The target was a DNA-binding HxlR family transcriptional regulator/putative sterol carrier protein from Actinomycetes.

Target sequence: MSGMRSYGDPCGVARGLDVIGERWALLVVRDLLLGPKRFNDLHAGLSGVSPNVLTQRLRDLTEHGVVQRRDLPPPTRVRLYELTDRGRALEPLVLHLGRWGSQTATAPDGLLGIDSILLSIKAGFDPTRAAYLHGIYELHIDADTYFIEVTDDSLHISRDSAPTPPHATLTTDLDTLRAICDHQITPAAAVDSGSLHLGGDEHAKQRLTDLLLASFMPAPQPADMP

Starting minibinder sequence: MKKETEEKIEKLIQKFKNEGNKDAVALLEEAVKYYKKSGGNDDGYSWFAIFVLDYRPFLEEEILKVIYNLLPEGSPSRKIVEEFLKER

Structure prediction before any mutation:
Amino acid sequence: MSGMRSYGDPCGVARGLDVIGERWALLVVRDLLLGPKRFNDLHAGLSGVSPNVLTQRLRDLTEHGVVQRRDLPPPTRVRLYELTDRGRALEPLVLHLGRWGSQTATAPDGLLGIDSILLSIKAGFDPTRAAYLHGIYELHIDADTYFIEVTDDSLHISRDSAPTPPHATLTTDLDTLRAICDHQITPAAAVDSGSLHLGGDEHAKQRLTDLLLASFMPAPQPADMP
Amino acid sequence: MKKETEEKIEKLIQKFKNEGNKDAVALLEEAVKYYKKSGGNDDGYSWFAIFVLDYRPFLEEEILKVIYNLLPEGSPSRKIVEEFLKER
Repeated sequence: MSGMRSYGDPCGVARGLDVIGERWALLVVRDLLLGPKRFNDLHAGLSGVSPNVLTQRLRDLTEHGVVQRRDLPPPTRVRLYELTDRGRALEPLVLHLGRWGSQTATAPDGLLGIDSILLSIKAGFDPTRAAYLHGIYELHIDADTYFIEVTDDSLHISRDSAPTPPHATLTTDLDTLRAICDHQITPAAAVDSGSLHLGGDEHAKQRLTDLLLASFMPAPQPADMP
Repeated sequence: MKKETEEKIEKLIQKFKNEGNKDAVALLEEAVKYYKKSGGNDDGYSWFAIFVLDYRPFLEEEILKVIYNLLPEGSPSRKIVEEFLKER
């Protein structure tokens, strides 16, 4: 009986909402922006979604060419979901929606997920500082590894090991990152307490620290996105 | 859980252990743990269904049928696995 919703409206906004407007759909896109995930990882990151609903959202997104499945061969042997190029093109929308939502809603009691925290680094990136921040940084957060690469005028984040030796590394846990995002501690205080560790040369460590601090600017600063 | 079923699940766990697939082992062991804790009444967030969703392309049809029969009749989890049994 269930069918895909349609507004029947030829407007690009309405047609977009026909694809991504169902509950959970855009949050699935958000949580795939940094790289592929297996179903269990998507489910764990989307508090309150049932496996049935998540399965249906992934099916719908796949049918619309936003998500695709990739099966890893032995020894890993797992089905991953990842964004297509069409799906990745939604990133600016997701980042903008995050800014807008932060300004207009009372914050609920839930805890920020790792994808949301890391995407705020992309959202807060100032391209005029790209020359200063240039480099590759590797982040070890709990059991997961990410890298950040800053180039001429852009910042890339991926759930993967750095492709070349990183200039600096950061090792911490999700609770510490949440505390930094909520302004409960500074990165320097986290280092002093031992809950965050920086490796690499002193200049690269300072650049990584500056990148983190810039990422957590107050929400009502719309100039964060060029 | 029937003895024959437990033997099949343990054989599957050992297969993934031999391949070094720690994530598959962990998820399947969690599924067995929760199944036993619930007395076999896992109401729609079955760890077995999640395991199937992650690893279905690499599971023999016999294993899918074993998992299908572990899950309560009419449950959302059983419906998820049933859809994969219809796929080839």

All structures and effects on binding described here were predicted by computation, not measured.

With Leu27→Glu and Asp54→Gln in the binder, the modelled complex seemed more loosely bound than with the starting design, which remained the template. Leu27 had rested against target Asn40. Asp54, on helix 3, had formed a salt bridge with target Arg38 and hydrogen bonds to the backbone of Phe39 and Asn40. Glutamine lacks the charge for that bridge, a plausible cost, but the variant could not be placed reliably and neither substitution was tested alone.

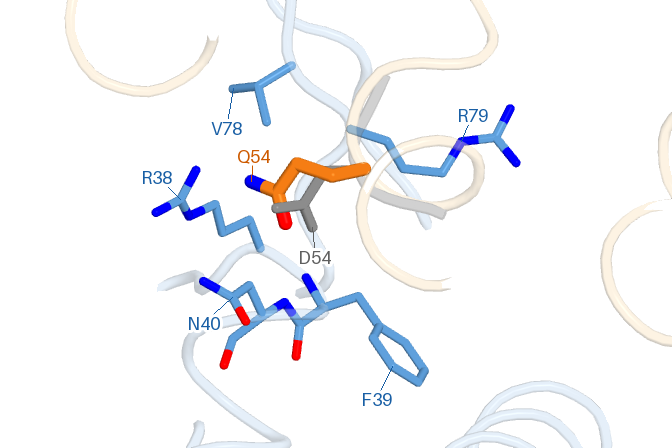
Asp54→Gln overlaid on the template's pose, with the old side chain gray, the new one orange, and target Arg38, Phe39 and Asn40 blue. Here and below, any dashes link polar atoms that lie close in one sampled model; the description keeps to bonds found in a majority of the models.

What Leu27→Ser and Pro57→Ser did to predicted binding in round two was reduce it. In the template, Pro57 lay against target Asp71 and Arg79, while Leu27 reached target Asn40 from helix 2. Small, polar serines probably offered less packing surface, although there was no dependable pose to confirm this.

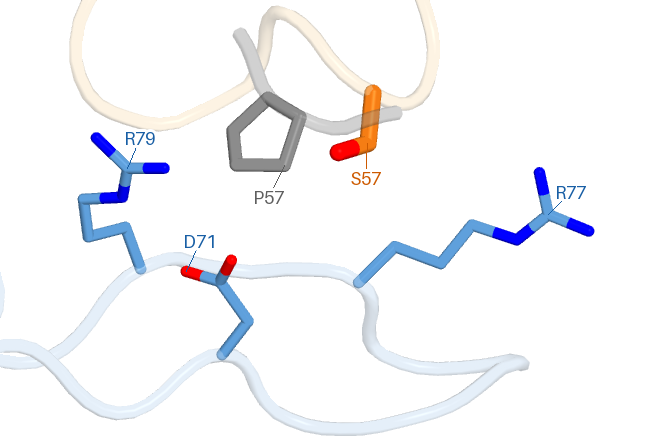
Pro57→Ser beside target Asp71, Arg77 and Arg79.

The round-three variant, Ile50→His with Ile80→Leu, was predicted to lower affinity. Ile50, on helix 3, had packed against target Phe39 and Asn40, and Ile80, on helix 5, against target Pro51 and Asn52. Histidine brings a polar ring to a partly hydrophobic contact, and leucine moves the side chain's branch point. Either might have spoiled the fit; the new contacts were uncertain.

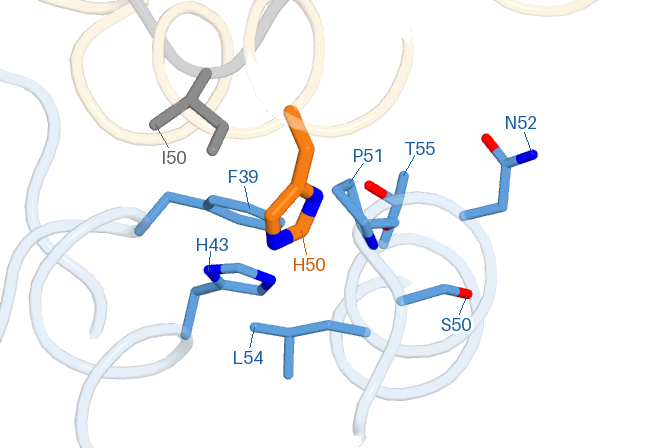
Ile50→His superimposed on the template's pose, near target Phe39, His43 and Pro51.

Round four brought Asn21→Tyr and Tyr55→Phe, and computed binding improved. The binder's loop residue Asn21 had hydrogen-bonded to the backbone of target Pro75 and Thr76; tyrosine instead bonded to the backbone of target Arg77 and lay against that residue, as aromatic rings often do with arginine. Phe55 kept the contact with target Val78 but gave up the hydrogen bond to Arg38 and the packing against Arg77, from which binder Glu19 also drew back. The new loop contact may have outweighed these losses. Both substitutions entered the template.

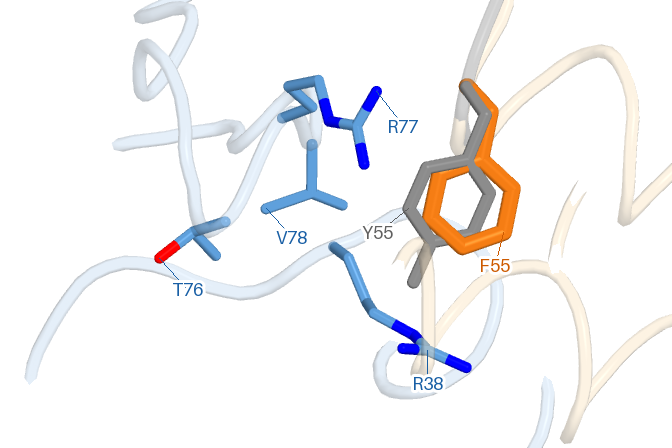
Tyr55→Phe among target Arg38, Thr76, Arg77 and Val78.

In round five, Asp23→Thr, Leu27→Met, Leu53→Ala and Phe58→Asp were together expected to weaken binding greatly. The two helix 2 residues had only grazed the target, whereas Leu53 had covered target Phe39, and Phe58 had nestled against target Asp71, Arg77 and Val78. No reliable pose emerged, but the helix 3 changes were the likelier causes: alanine removes hydrophobic surface, and aspartate would put a negative charge near target Asp71.

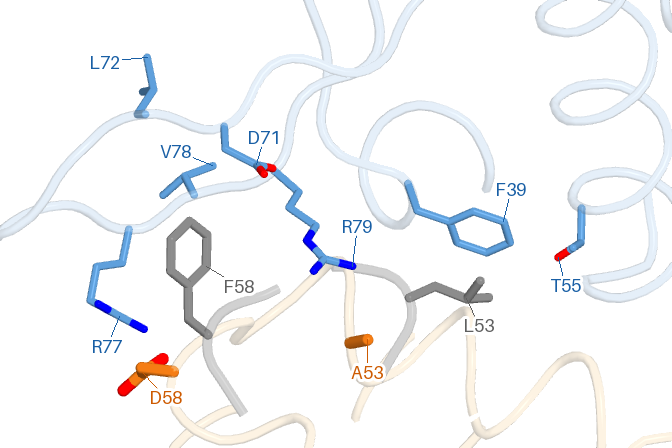
Phe58→Asp and Leu53→Ala with target Phe39, Asp71, Arg77 and Val78.

With Asp54→Val and Phe58→Tyr, the modelled complex of round six seemed far more loosely bound, and its geometry was unclear. Valine can reproduce neither Asp54's salt bridge to target Arg38 nor its side-chain hydrogen bonds, which could account for the drop. The hydroxyl added at binder position 58, near target Asp71, Arg77 and Val78, may also have contributed.

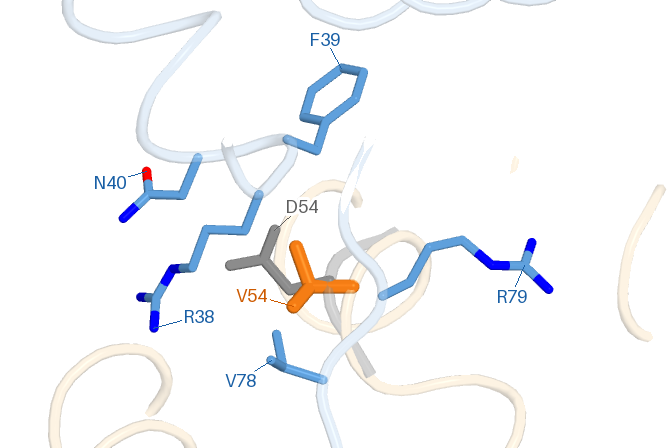
Asp54→Val laid onto the template's pose, beside target Arg38, Phe39 and Asn40.

The effect of Leu27→Asp and Phe55→Tyr in round seven was to reduce predicted binding. Asp27 formed a salt bridge with target Arg38, which leucine had only brushed. Tyr55 hydrogen-bonded to the same arginine but lost the packing against target Val78. Meanwhile, binder Tyr21 exchanged its hydrogen bond to the backbone of target Arg77 for one to the side chain. The added polar contacts apparently did not repay what was displaced.

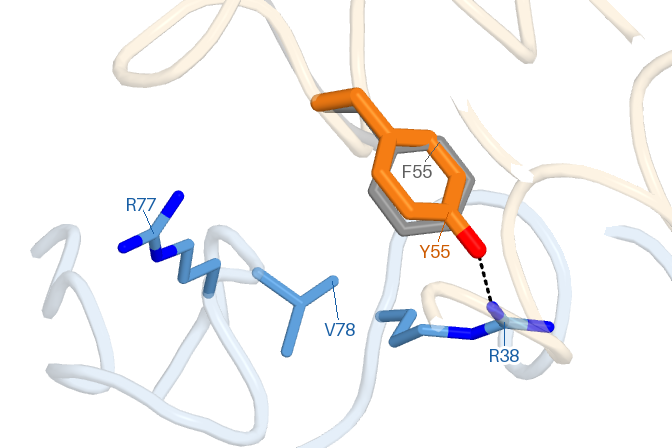
Phe55→Tyr with target Arg38, Arg77 and Val78.

The round-eight variant, Phe55→Tyr with Arg56→His, was computed to lower affinity. This time Tyr55 bonded to target Arg38 while staying against Val78, and His56 just reached target Arg79, where the binder's arginine had made no lasting contact. Binder Tyr21 again shifted its hydrogen bond from the backbone of target Arg77 to the side chain. The repetition suggested that tyrosines at 21 and 55 suited each other poorly.

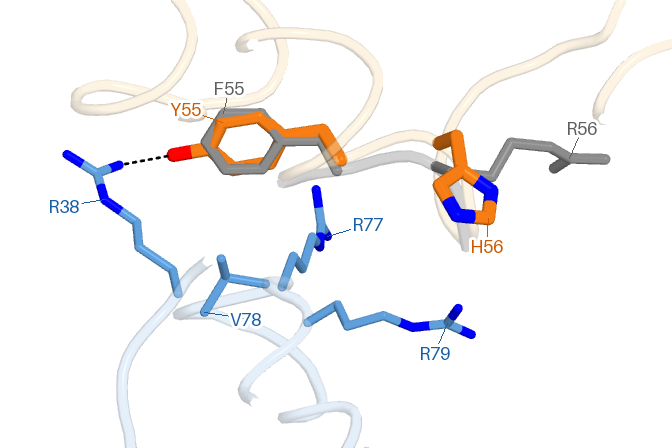
Phe55→Tyr and Arg56→His near target Arg38, Arg77, Val78 and Arg79.

Round nine paired Glu19→Tyr with Asp54→Gln, and predicted binding worsened sharply. Glu19, on helix 1, had made only glancing contact with target Arg77 in this template, while Asp54 had engaged target Arg38, Phe39, Asn40 and Arg79. Losing the carboxylate at 54 was therefore the more plausible cause, though the variant could not be positioned with confidence.

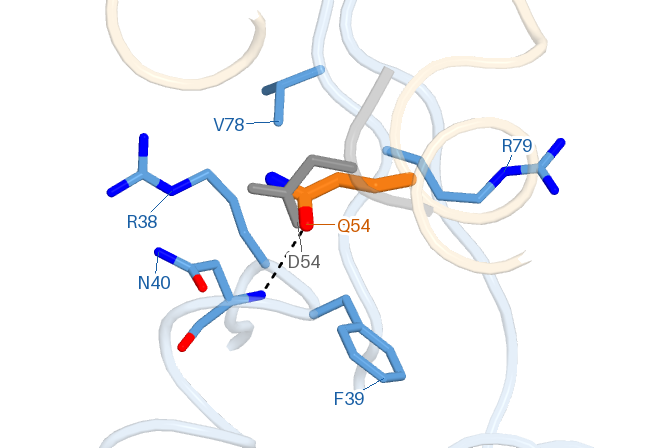
Asp54→Gln beside target Arg38, Phe39, Asn40 and Arg79.

In round ten, Ile50→Val, Asp54→Val, Pro57→Ala and Glu83→Arg were expected to weaken binding severely. Besides removing Asp54's charge, the set trimmed Ile50, which had touched target Phe39, Asn40, His43 and Pro51, and took away the proline ring beside target Asp71 and Arg79. It also reversed the charge of Glu83, the helix 5 partner of target Arg59. Without a trustworthy pose, these possible costs could not be separated.

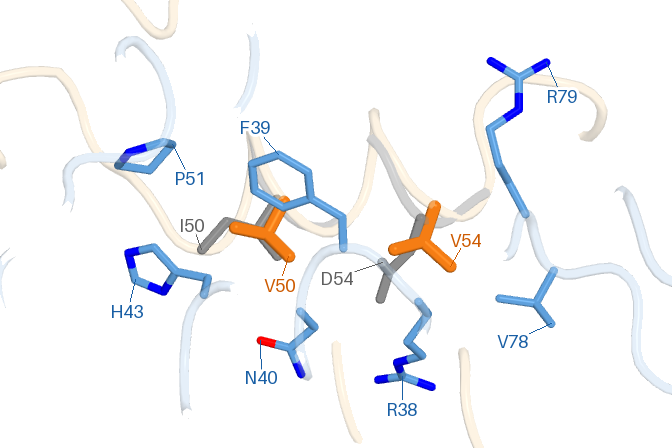
Asp54→Val and Ile50→Val overlaid on the template's pose, with target Arg38, Phe39, Asn40, His43 and Pro51.

With Leu53→Met and Asp54→Glu in round eleven, the predicted complex seemed much more loosely bound and had no well-defined arrangement. Glutamate keeps the charge but adds a methylene, so pairing with target Arg38 while bonding to the backbone of Phe39 and Asn40 may require aspartate's shorter reach. However, a more flexible methionine at 53 could also have packed less well against target Phe39.

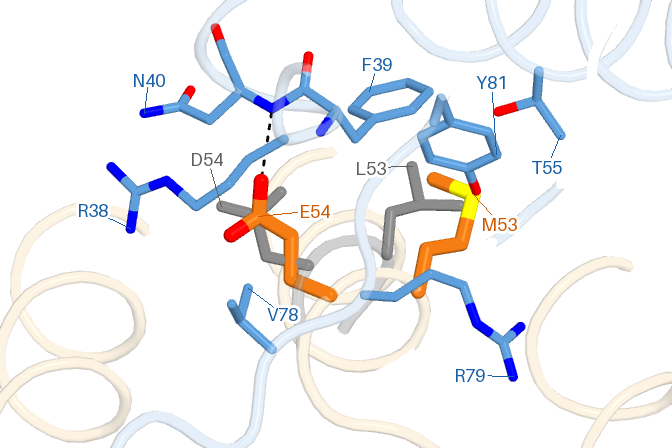
Asp54→Glu and Leu53→Met among target Arg38, Phe39, Asn40 and Tyr81.

What Tyr21→Asn, Leu27→Asp, Trp47→Pro and Arg56→His did to computed binding in round twelve was improve it greatly. The restored Asn21 kept tyrosine's hydrogen bond to the backbone of target Arg77, added one to that of Pro75, and packed against Pro75 and Thr76. Asp27 again paired with target Arg38, and His56 skimmed target Arg79. Binder Tyr45, Asp54 and Phe55 gained packing against target Pro51, Val78 and Arg77, respectively, while Ile50 left target His43.

Pro47 made no steady contact, and tryptophan had scarcely touched target Asn40, so any benefit there was presumably indirect, perhaps through shaping the start of helix 3. Asp27 and His56 had each appeared in a weaker variant, and no single substitution could take the credit. All four passed into the template.

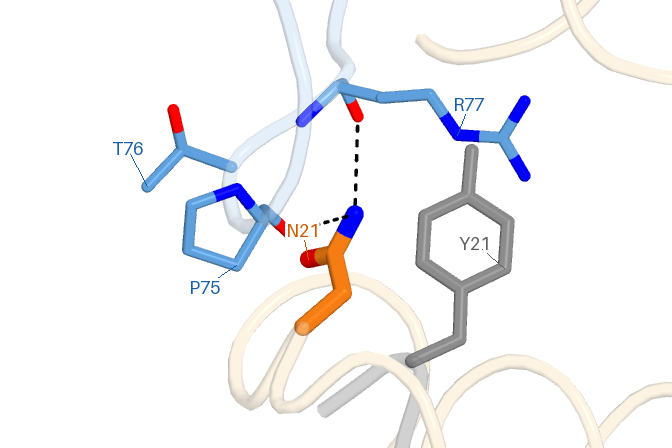
Tyr21→Asn against target Pro75, Thr76 and Arg77.

The round-thirteen variant, Phe16→Ile with Asn21→Ile, was predicted to lower affinity steeply. Ile21 leaned on target Arg77, but its nonpolar side chain could not replace asparagine's hydrogen bonds to the target backbone. Binder Asp54 and Phe55 lost their packing against target Val78 and Arg77, respectively, and new contacts with target Asn40 and His43 apparently did not compensate. Phe16, on helix 1, had no lasting target contact, though replacing it might have disturbed the binder's own fold.

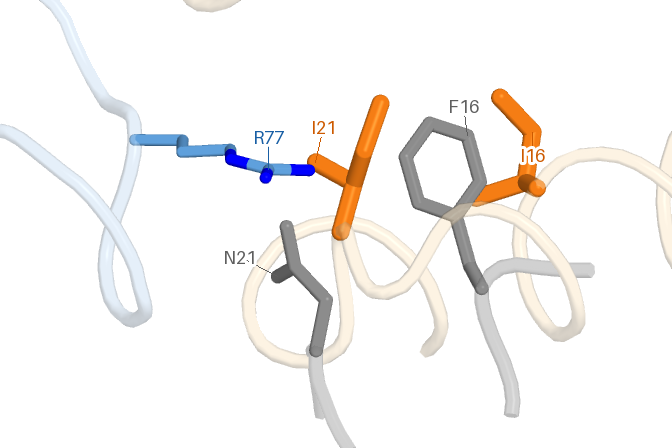
Asn21→Ile and Phe16→Ile with target Arg77, the template laid onto the variant's pose.

Round fourteen combined Asn21→Asp, Tyr45→Leu, Phe55→Leu and Glu83→Lys, and modelled binding became far worse. The new contacts could not be established, but the old ones suggested reasons. Aspartate lacks the amide with which Asn21 could donate hydrogen bonds to the target backbone. The leucines replaced aromatic rings lying against target Pro51, Arg77 and Val78, and lysine would bring a like charge toward target Arg59.

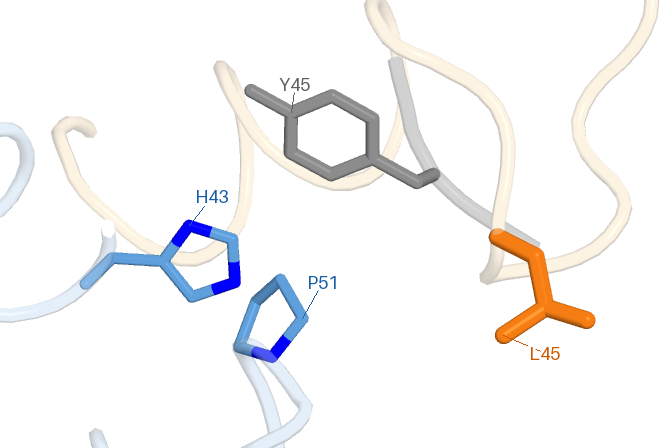
Tyr45→Leu superimposed on the template's pose, near target His43 and Pro51.

In round fifteen, Tyr45→Ser and Phe55→Tyr were expected to improve binding, and both were kept. Ser45, in a binder loop, still packed against target Pro51, so that contact did not require a ring. Tyr55 added a hydrogen bond to target Arg38 while retaining the packing against Arg77 and Val78. The same substitution had accompanied losses in rounds seven and eight, when binder position 21 was tyrosine. Its value may thus have depended on its surroundings, although Ser45 could also have supplied the gain.

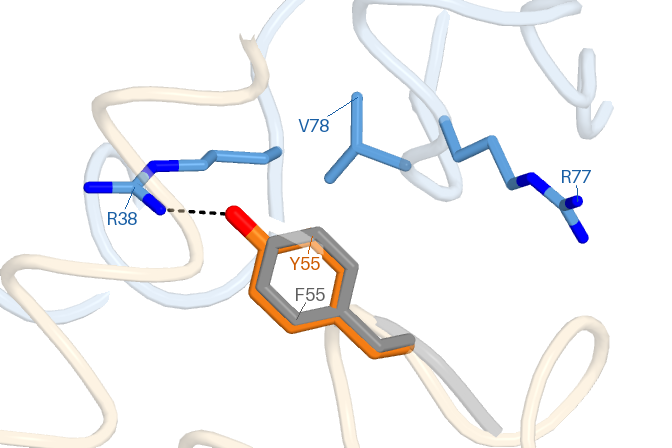
Phe55→Tyr alongside target Arg38, Arg77 and Val78.

That variant was the best overall, with far better predicted binding than the start and a confidently modelled interface. Its net substitutions were Leu27→Asp, Tyr45→Ser, Trp47→Pro and Arg56→His.

Final sequence: MKKETEEKIEKLIQKFKNEGNKDAVADLEEAVKYYKKSGGNDDGSSPFAIFVLDYHPFLEEEILKVIYNLLPEGSPSRKIVEEFLKER

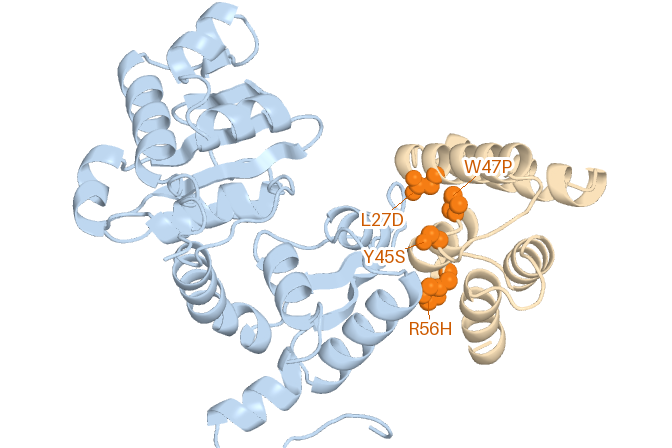
The whole final complex, with the target pale blue, the binder pale orange, and side chains that differ from the start as orange spheres.

The predictions favored a binder that surrounded target Arg38 with Asp54, Asp27 and the hydroxyl of Tyr55. Asp54 appeared central, since it also bonded to the target backbone at Phe39, Asn40 and, through its own main chain, Arg79. Every variant replacing it fared worse, even with glutamate, though always alongside other substitutions. At binder position 21, the best designs used asparagine to hydrogen-bond to the backbone of the target's Pro75–Arg77 loop.

Around these polar anchors, the predictions favored nonpolar packing from helix 3: Ile50 on target Asn40 and Pro51, Leu53 on target Phe39, Pro57 on target Asp71 and Arg79, and aromatic rings at 55 and 58 on target Arg77 and Val78. Binder Ser45 and Ile80 met target Pro51, and Glu19 paired with target Arg77. The disfavored combinations shrank the helix 3 side chains, put histidine at 50 or aspartate at 58, placed isoleucine or aspartate at 21, paired tyrosines at 21 and 55, or set a positive charge at 83 opposite target Arg59.